The target is a phosphoesterase from Colwellia hornerae.

Target sequence: MPKMKLAIYSDLHCEFETWAPPLQASHADVVILAGDIHIGTKGLIWARAHFKQPIIYVPGNHEYYRNNYQKLNKQLKEKANELNIHLLMDNSIIIDDVLFVGATLWTDFKLYDTQYNSQLAAQFDMSDYKSIRYNQGGKYRKLTPPDTTRMHIQSLQFIKTELIEKAHSKSVVITHHAPSKKSIPIGYEMSELSPAYASNLEQDIIEMKHYPMLWVHGL

Starting binder sequence: MPTPPPLVDDDDDDDEPDLEVQLLDEDGNPLPGVEPVRVRPPAPRLLSLSGAGSRGVAEVTIRQ

A model of the two together, with the target as the first chain:
Amino acid sequence: MPKMKLAIYSDLHCEFETWAPPLQASHADVVILAGDIHIGTKGLIWARAHFKQPIIYVPGNHEYYRNNYQKLNKQLKEKANELNIHLLMDNSIIIDDVLFVGATLWTDFKLYDTQYNSQLAAQFDMSDYKSIRYNQGGKYRKLTPPDTTRMHIQSLQFIKTELIEKAHSKSVVITHHAPSKKSIPIGYEMSELSPAYASNLEQDIIEMKHYPMLWVHGL
Amino acid sequence: MPTPPPLVDDDDDDDEPDLEVQLLDEDGNPLPGVEPVRVRPPAPRLLSLSGAGSRGVAEVTIRQ
């Protein structure tokens, strides 16, 4: 009959205005941060400054703003190890017999079955593809929607495989981007950019041999 | 965020949810008019923290 309490936060955006959790947050057994906490490694620093318990951290898209994707991934891993934070970038951890699987996830841009046009709209209109640098073959360029589509495919495959290989009765998936059309806010169903925030993965989820009890996402 | 209704029933276990989800405001208080979601696995549950421009805050209880 033991219980595990999770305190879950996302989209705190401390790069715009700092925020402190309520005192009741200290009663949680595990803290989960589902992305867009702060820019760069500052979200990890913020997290350990406010919480003493085990922390699970999944980066969002805003962590990468004004950074190089590959360099920041290395810095995030190093800082998380230094601060004893469980950074879940296509990775997992078991805490008290609960499996946690995490990835930013991104999207496949297929929410409305218009992948090519949705990638073009995102390329022109979203800061993700203006403010994040990327290394390809020794050359610097900006991150592109095809890059994040490939990352999505890799992360989804990791999630599926990890749930099967670890075969836990209690499992939680944490992503930043949304896995379902149902997560699109009312009034945004007509937005041409919604495919950059959500993917339609419900069929993939129900077909998993070992599907999660809970899927948490931000944005 | 819309939440599915809680599932209720069969044996003793029907009154004891394996998962309880509570959306909160930034001060840690329950959001007005948003009821906690109580779920029995194995049905997967989606917890969306995306709101119209607000910080996502929730508390989840997992019974083991």

All structures and binding effects here were computed rather than measured, and the predictions may be mistaken.

## Mutant 1: V60R

The binder's V60 sat in a strand, its backbone hydrogen-bonded to target L6 and its side chain among target L6, I8 and L214. With V60R, predicted affinity was far lower, and the starting design stayed. No reliable complex emerged, probably because a long, charged side chain could not fit among those hydrophobic residues.

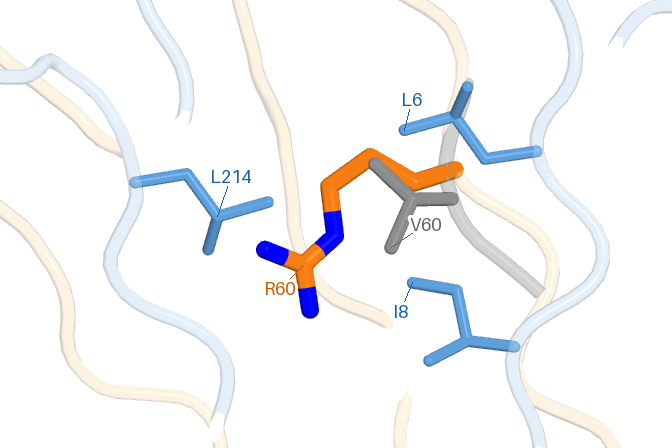
V60R beside target L6, I8 and L214, with the old side chain gray, the new one orange and target residues blue. Dashes in these pictures mark polar contacts in a single prediction; a bond that most other predictions lack is treated as absent in the text.

## Mutant 2: Q64L

At the binder's C-terminus, Q64 lay against target P2, shared a backbone hydrogen bond with it, and also bonded to the backbone of target D96. Q64L was superior by the score and became the best design so far. Leucine gave up the D96 bond but kept the hold on P2 and reached target K3 and M4. The wider nonpolar contact probably helped, as may the loss of a close approach between the like charges of binder R63 and target K3.

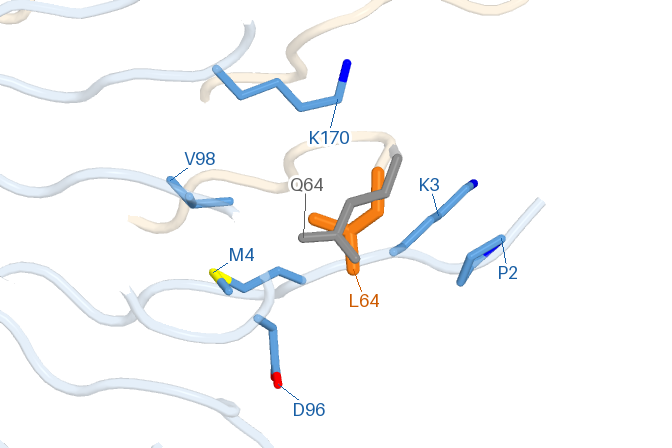
Q64L with target P2, K3, M4, D96, V98 and K170.

## Mutant 3: G33E, L47S and V57Q

Binder G33 was in a loop with no lasting target contact. L47 paired its backbone with target W215 and H217 and leaned on V216, while V57 touched target Y9 and W19. Together the substitutions lowered predicted affinity sharply and were dropped.

The binder shifted: S47 lost the strand pairing and met target Y188, and binder R45 lost its backbone bond to target M213. Q57 kept its neighbors and E33 stayed free. I suspect the loss of leucine's hydrophobic anchor, though L47S was never tested alone.

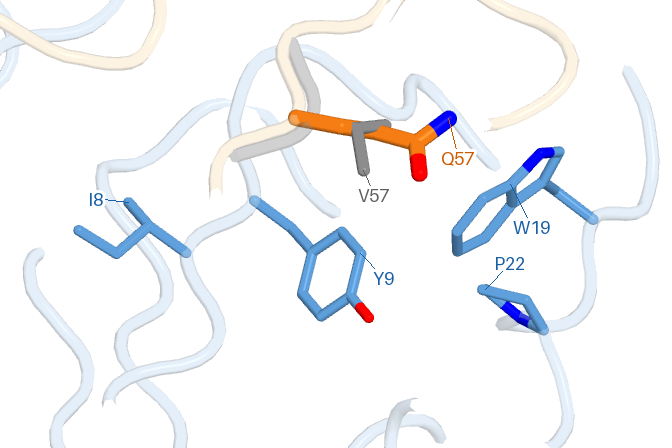
V57Q with target I8, Y9, W19 and P22.

## Mutant 4: R45A and V60A

Binder R45 made backbone bonds to target M213 and W215 and rested against L214, which V60 also touched, along with target L6 and I8. The double alanine mutant had higher predicted affinity and was carried forward.

The backbone bonds survived, but both positions let go of L214. A60 also left I8, which binder L47 now reached. A smaller residue at 60 may have let the strands settle closer, although this mutant could not separate the two substitutions.

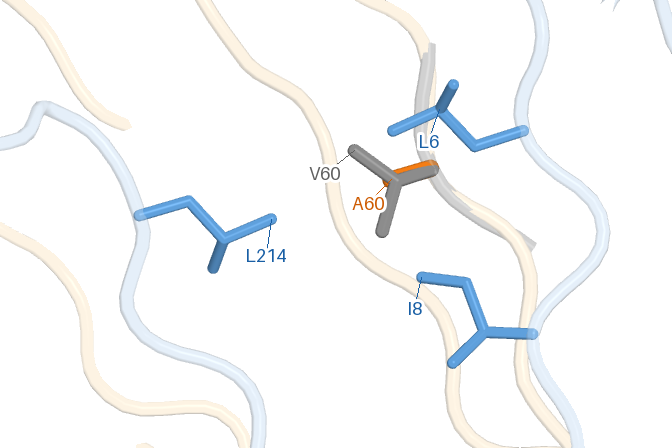
V60A with target L6, I8 and L214.

## Mutant 5: E16V and D18Y

The binder's loop residue E16 formed a salt bridge with target K3, and its strand residue D18 grazed target M213. Replacing both left predicted affinity about the same, so neither substitution was kept. V16 lost the salt bridge while Y18 lay more fully against M213. The effects may have cancelled, or both may have been small.

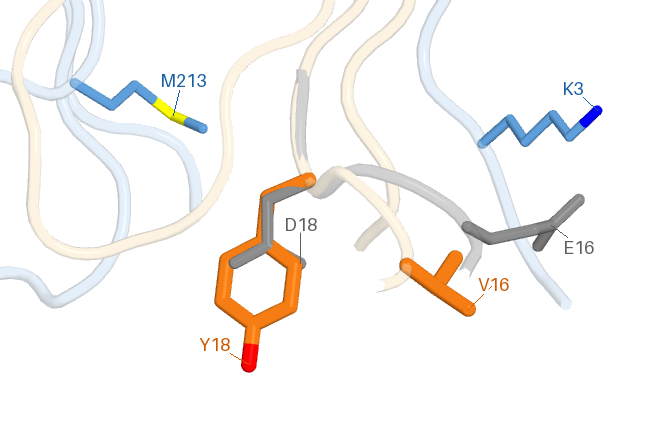
D18Y and E16V with target K3 and M213.

## Mutant 6: M1I and I62E

Binder M1 had no stable partner, whereas I62 paired its backbone with target M4 and nestled among target L6, K170 and M213. This mutant was far inferior by the score and was discarded. It gave no dependable binding mode. The likelier cause was I62E, which put a carboxylate into a largely hydrophobic site, even with a lysine nearby.

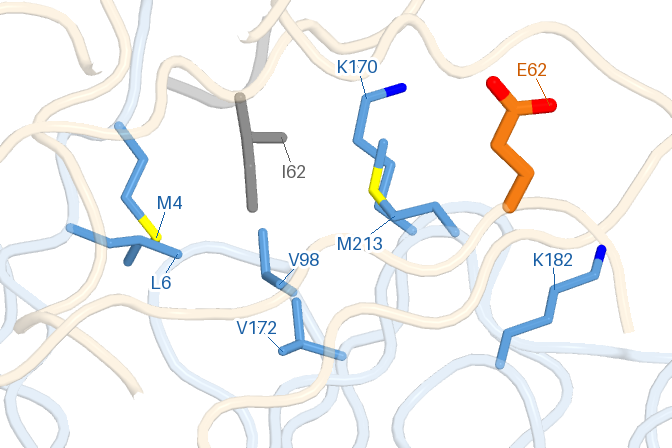
I62E laid onto the earlier design's pose, with target residues including M4, L6, V98, K170 and M213.

## Mutant 7: S50A

S50, in a binder loop, brushed target G218 and L219. S50A made no real difference to predicted affinity and was set aside. Alanine made similarly light contacts, adding target S183 and H217, so the hydroxyl seemed to contribute little in this design.

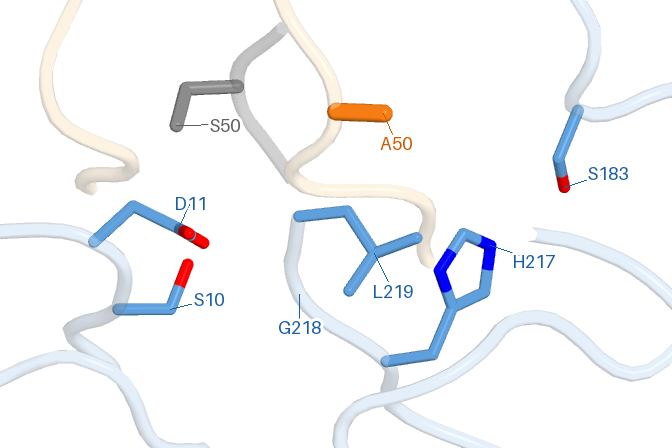
S50A with target residues including S183, H217, G218 and L219.

## Mutant 8: P5I and P44L

Both binder prolines sat in strands, P5 just reaching target K182 and P44 lying against target Y211. Predicted affinity rose with the pair, giving a new best design so far.

I5 pressed against K182, and L44 spread over target Y211, P212 and L214. Binder L7 also gained target E202, and binder V8 gained target I206 and Y211, though hydrogen bonds from binder E26 to target W19 and binder P42 to target Y211 disappeared. Both new residues offer more hydrophobic surface and suit a strand better than proline, so either could have helped.

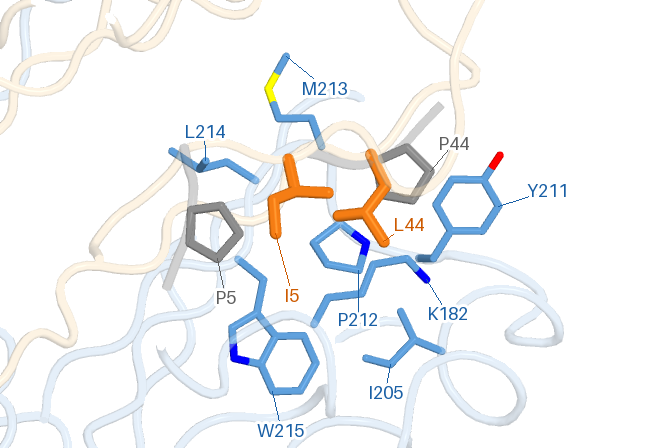
P44L and P5I with target residues including K182, Y211, P212 and L214.

## Mutant 9: A45R

Binder A45 held target M213 and W215 through its backbone alone. Restoring arginine gave essentially the same score, and alanine stayed. R45 made the same bonds, with mixed gains and losses elsewhere. The side chain apparently mattered little, which suggests that V60A had supplied the gain in mutant 4.

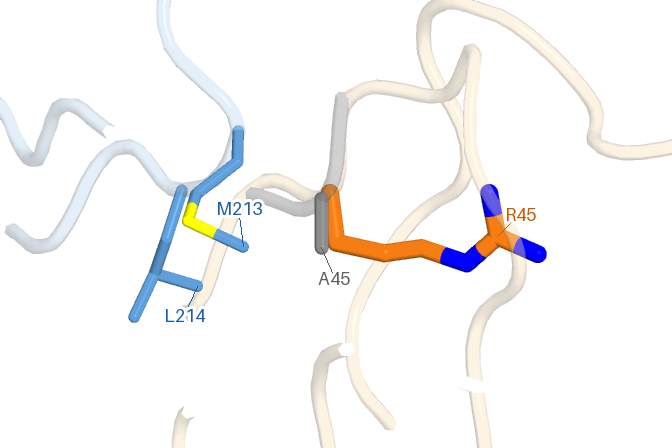
A45R with target M213 and L214.

## Mutant 10: D15A, A45R and S50A

Binder D15 was a loop residue without a steady partner, and A45 still paired with target M213 and W215. S50 by now hydrogen-bonded to the backbone of target S183 and touched L219. The combination proved superior by the score, and all three substitutions were carried forward.

A15 stayed free and R45 kept the pairing. A50 traded its hydrogen bond for contact with target P185, while binder I5 gained target S183 and binder L47 lost target I8. A45R and S50A had each been neutral alone, so the gain may have come from D15A or from the combination. The contacts did not settle it.

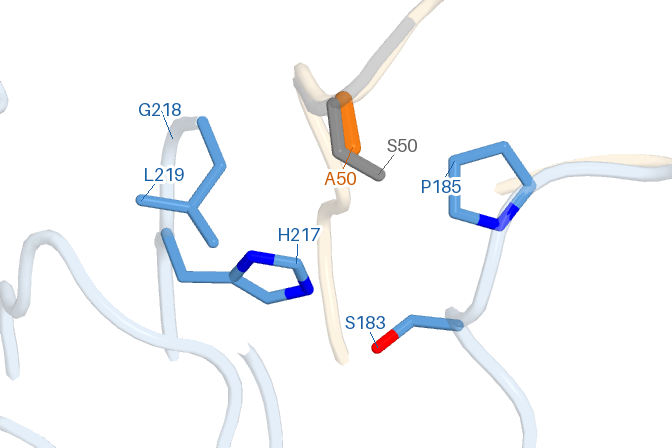
S50A with target S183, P185, H217, G218 and L219.

## Mutant 11: D10P

D10 lay in the binder's acidic loop, making no consistent target contact. Predicted affinity hardly moved with D10P, which was not retained. Proline made no contact either, so the interface probably felt little of the altered charge or stiffness.

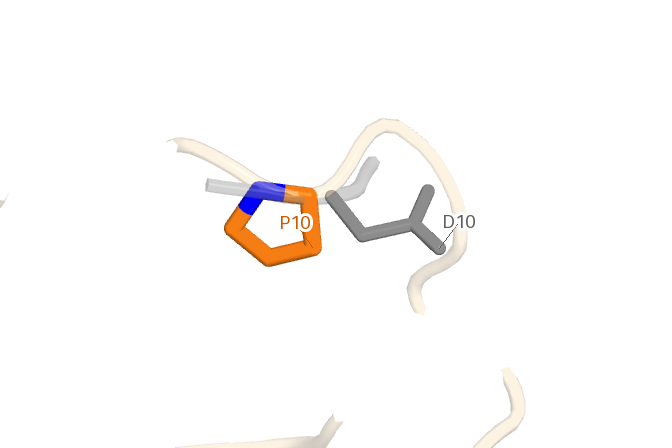
D10P, with no target residue near enough to draw.

## Mutant 12: I5F

Binder I5 rested against target K182 and S183. Phenylalanine there gave lower predicted affinity, so isoleucine remained. F5 only skimmed target K182 and E202. A salt bridge between binder D18 and target K170 also went, as did binder R63's contact with target M1. The ring seemed to sit less snugly on this polar patch, with no means of hydrogen bonding to compensate.

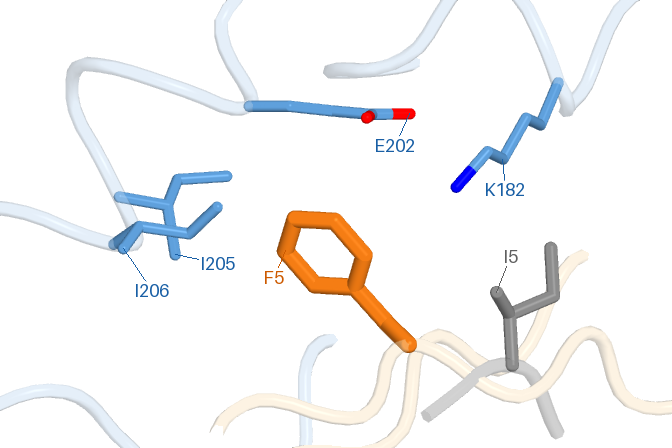
I5F, the old binder laid onto the new pose, with target K182, E202, I205 and I206.

## Mutant 13: M1I

The binder's M1 now made glancing contact with target I186. M1I on its own scored about level with the best design so far and was left out. I1 only brushed target K182, I184 and I186. This tolerance strengthened the case against I62E in mutant 6.

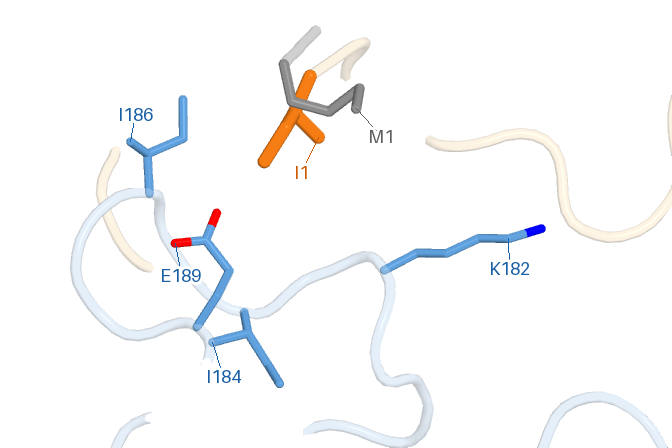
M1I with target K182, I184, I186 and E189.

## Mutant 14: P4L

P4, in the binder's first strand, had no persistent target contact. P4L raised predicted affinity and was adopted. Leucine itself only grazed target L214, but binder L47, A52 and I62 gained target I8, Y188 and K170, respectively, while the salt bridge from binder D18 to K170 was lost. The benefit may have been indirect, with the removal of proline letting the binder seat better.

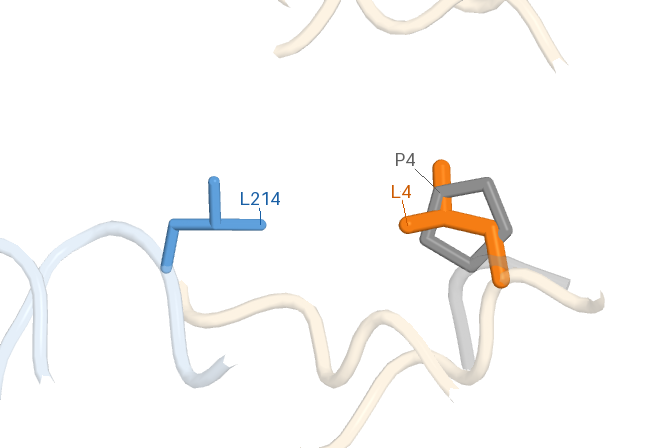
P4L with target L214.

## Mutant 15: D18I

Binder D18 now lay against target M213. D18I was neither superior nor inferior by the score, and aspartate stayed. Isoleucine kept the same partner amid small rearrangements elsewhere. As with tyrosine in mutant 5, a more hydrophobic residue here brought no evident benefit.

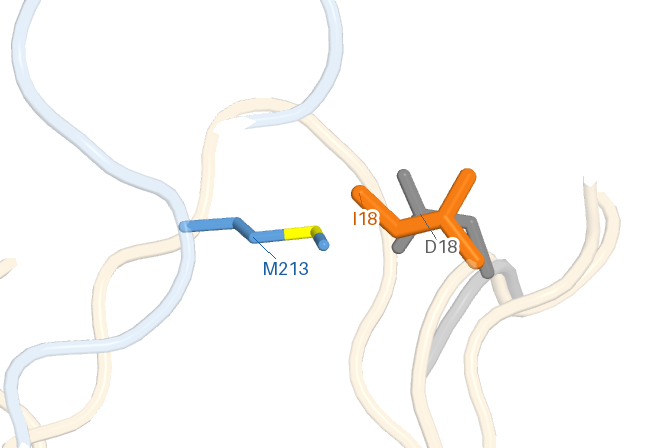
D18I with target M213.

## Mutant 16: I5Y

This substitution returned to binder I5, still against target K182 and S183. With tyrosine, predicted affinity was comparable, and the best design so far stood. Y5 lay against K182 and hydrogen-bonded to its backbone, and the salt bridge from binder D18 to target K170 returned. The hydrogen bond may explain why tyrosine was tolerated where phenylalanine was not, although the two were tried in slightly different designs.

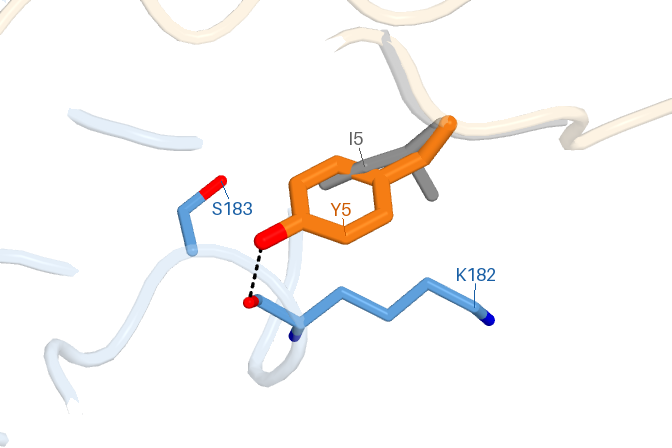
I5Y with target K182 and S183.

## Mutant 17: L4I and I62Q

Binder L4 lightly touched target L214. I62 was backbone-bonded to target M4 and surrounded by target L6, V98, K170 and M213. Predicted affinity fell steeply, and neither substitution was kept.

I4 lost its contact, while Q62 lost the backbone bond and only skirted target M4, V98 and K170. L4I may have contributed, but together with I62E the result suggested that this pocket disfavors polar side chains, charged or not.

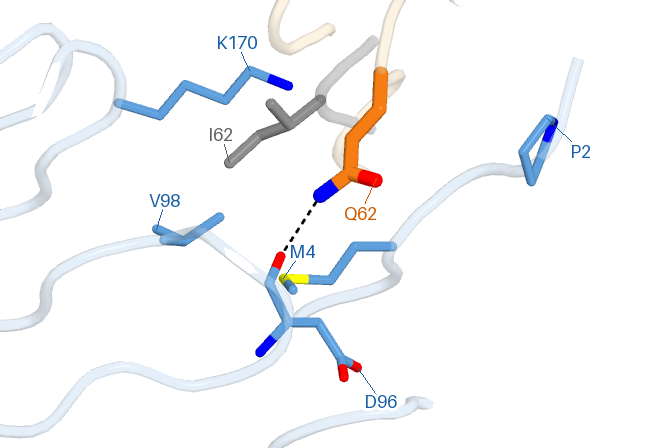
I62Q, the old binder laid onto the new pose, with target P2, M4, D96, V98 and K170.

## The overall best design

Mutant 14 was the best overall, with far higher predicted affinity than the start. It carried P4L, P5I, D15A, P44L, S50A, V60A and Q64L, with position 45 back at arginine.

Final binder sequence: MPTLIPLVDDDDDDAEPDLEVQLLDEDGNPLPGVEPVRVRPPALRLLSLAGAGSRGVAEATIRL

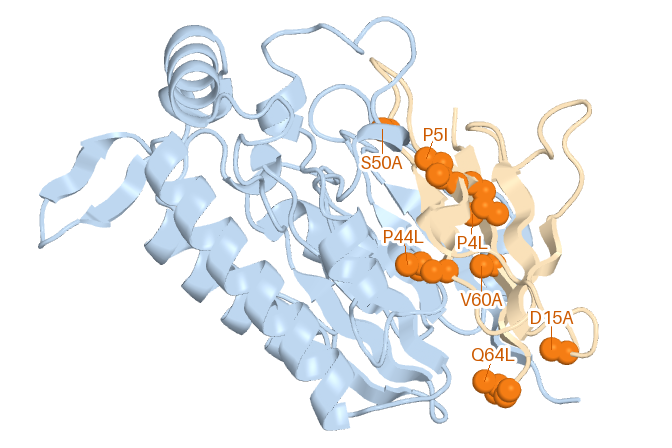
The whole final complex, with the target pale blue, the binder pale orange and side chains differing from the start as orange spheres.

## What this target wants

The predictions favored a binder that pairs its backbone with two stretches of the target: binder residues 45 to 49 along target M213 to H217, and binder residues 56 to 64 along target S10 back to P2.

On that framework, they favored nonpolar side chains of suitable size. These were isoleucine at binder position 62 for the pocket of target L6, V98 and M213, a small residue at 60 beside target L6, and leucine at 64 against target P2 to M4. Leucine at 47, against target I8 and V216, also appeared important. The preferred designs replaced prolines with leucine at 4 and, as a pair, with isoleucine at 5 and leucine at 44. Tyrosine served about as well at 5, and binder positions 1, 10, 18 and 45 tolerated what was tried.

The predictions argued against arginine at 60 and phenylalanine at 5 and, on the evidence of combined substitutions, against polar residues at 62 and probably 47.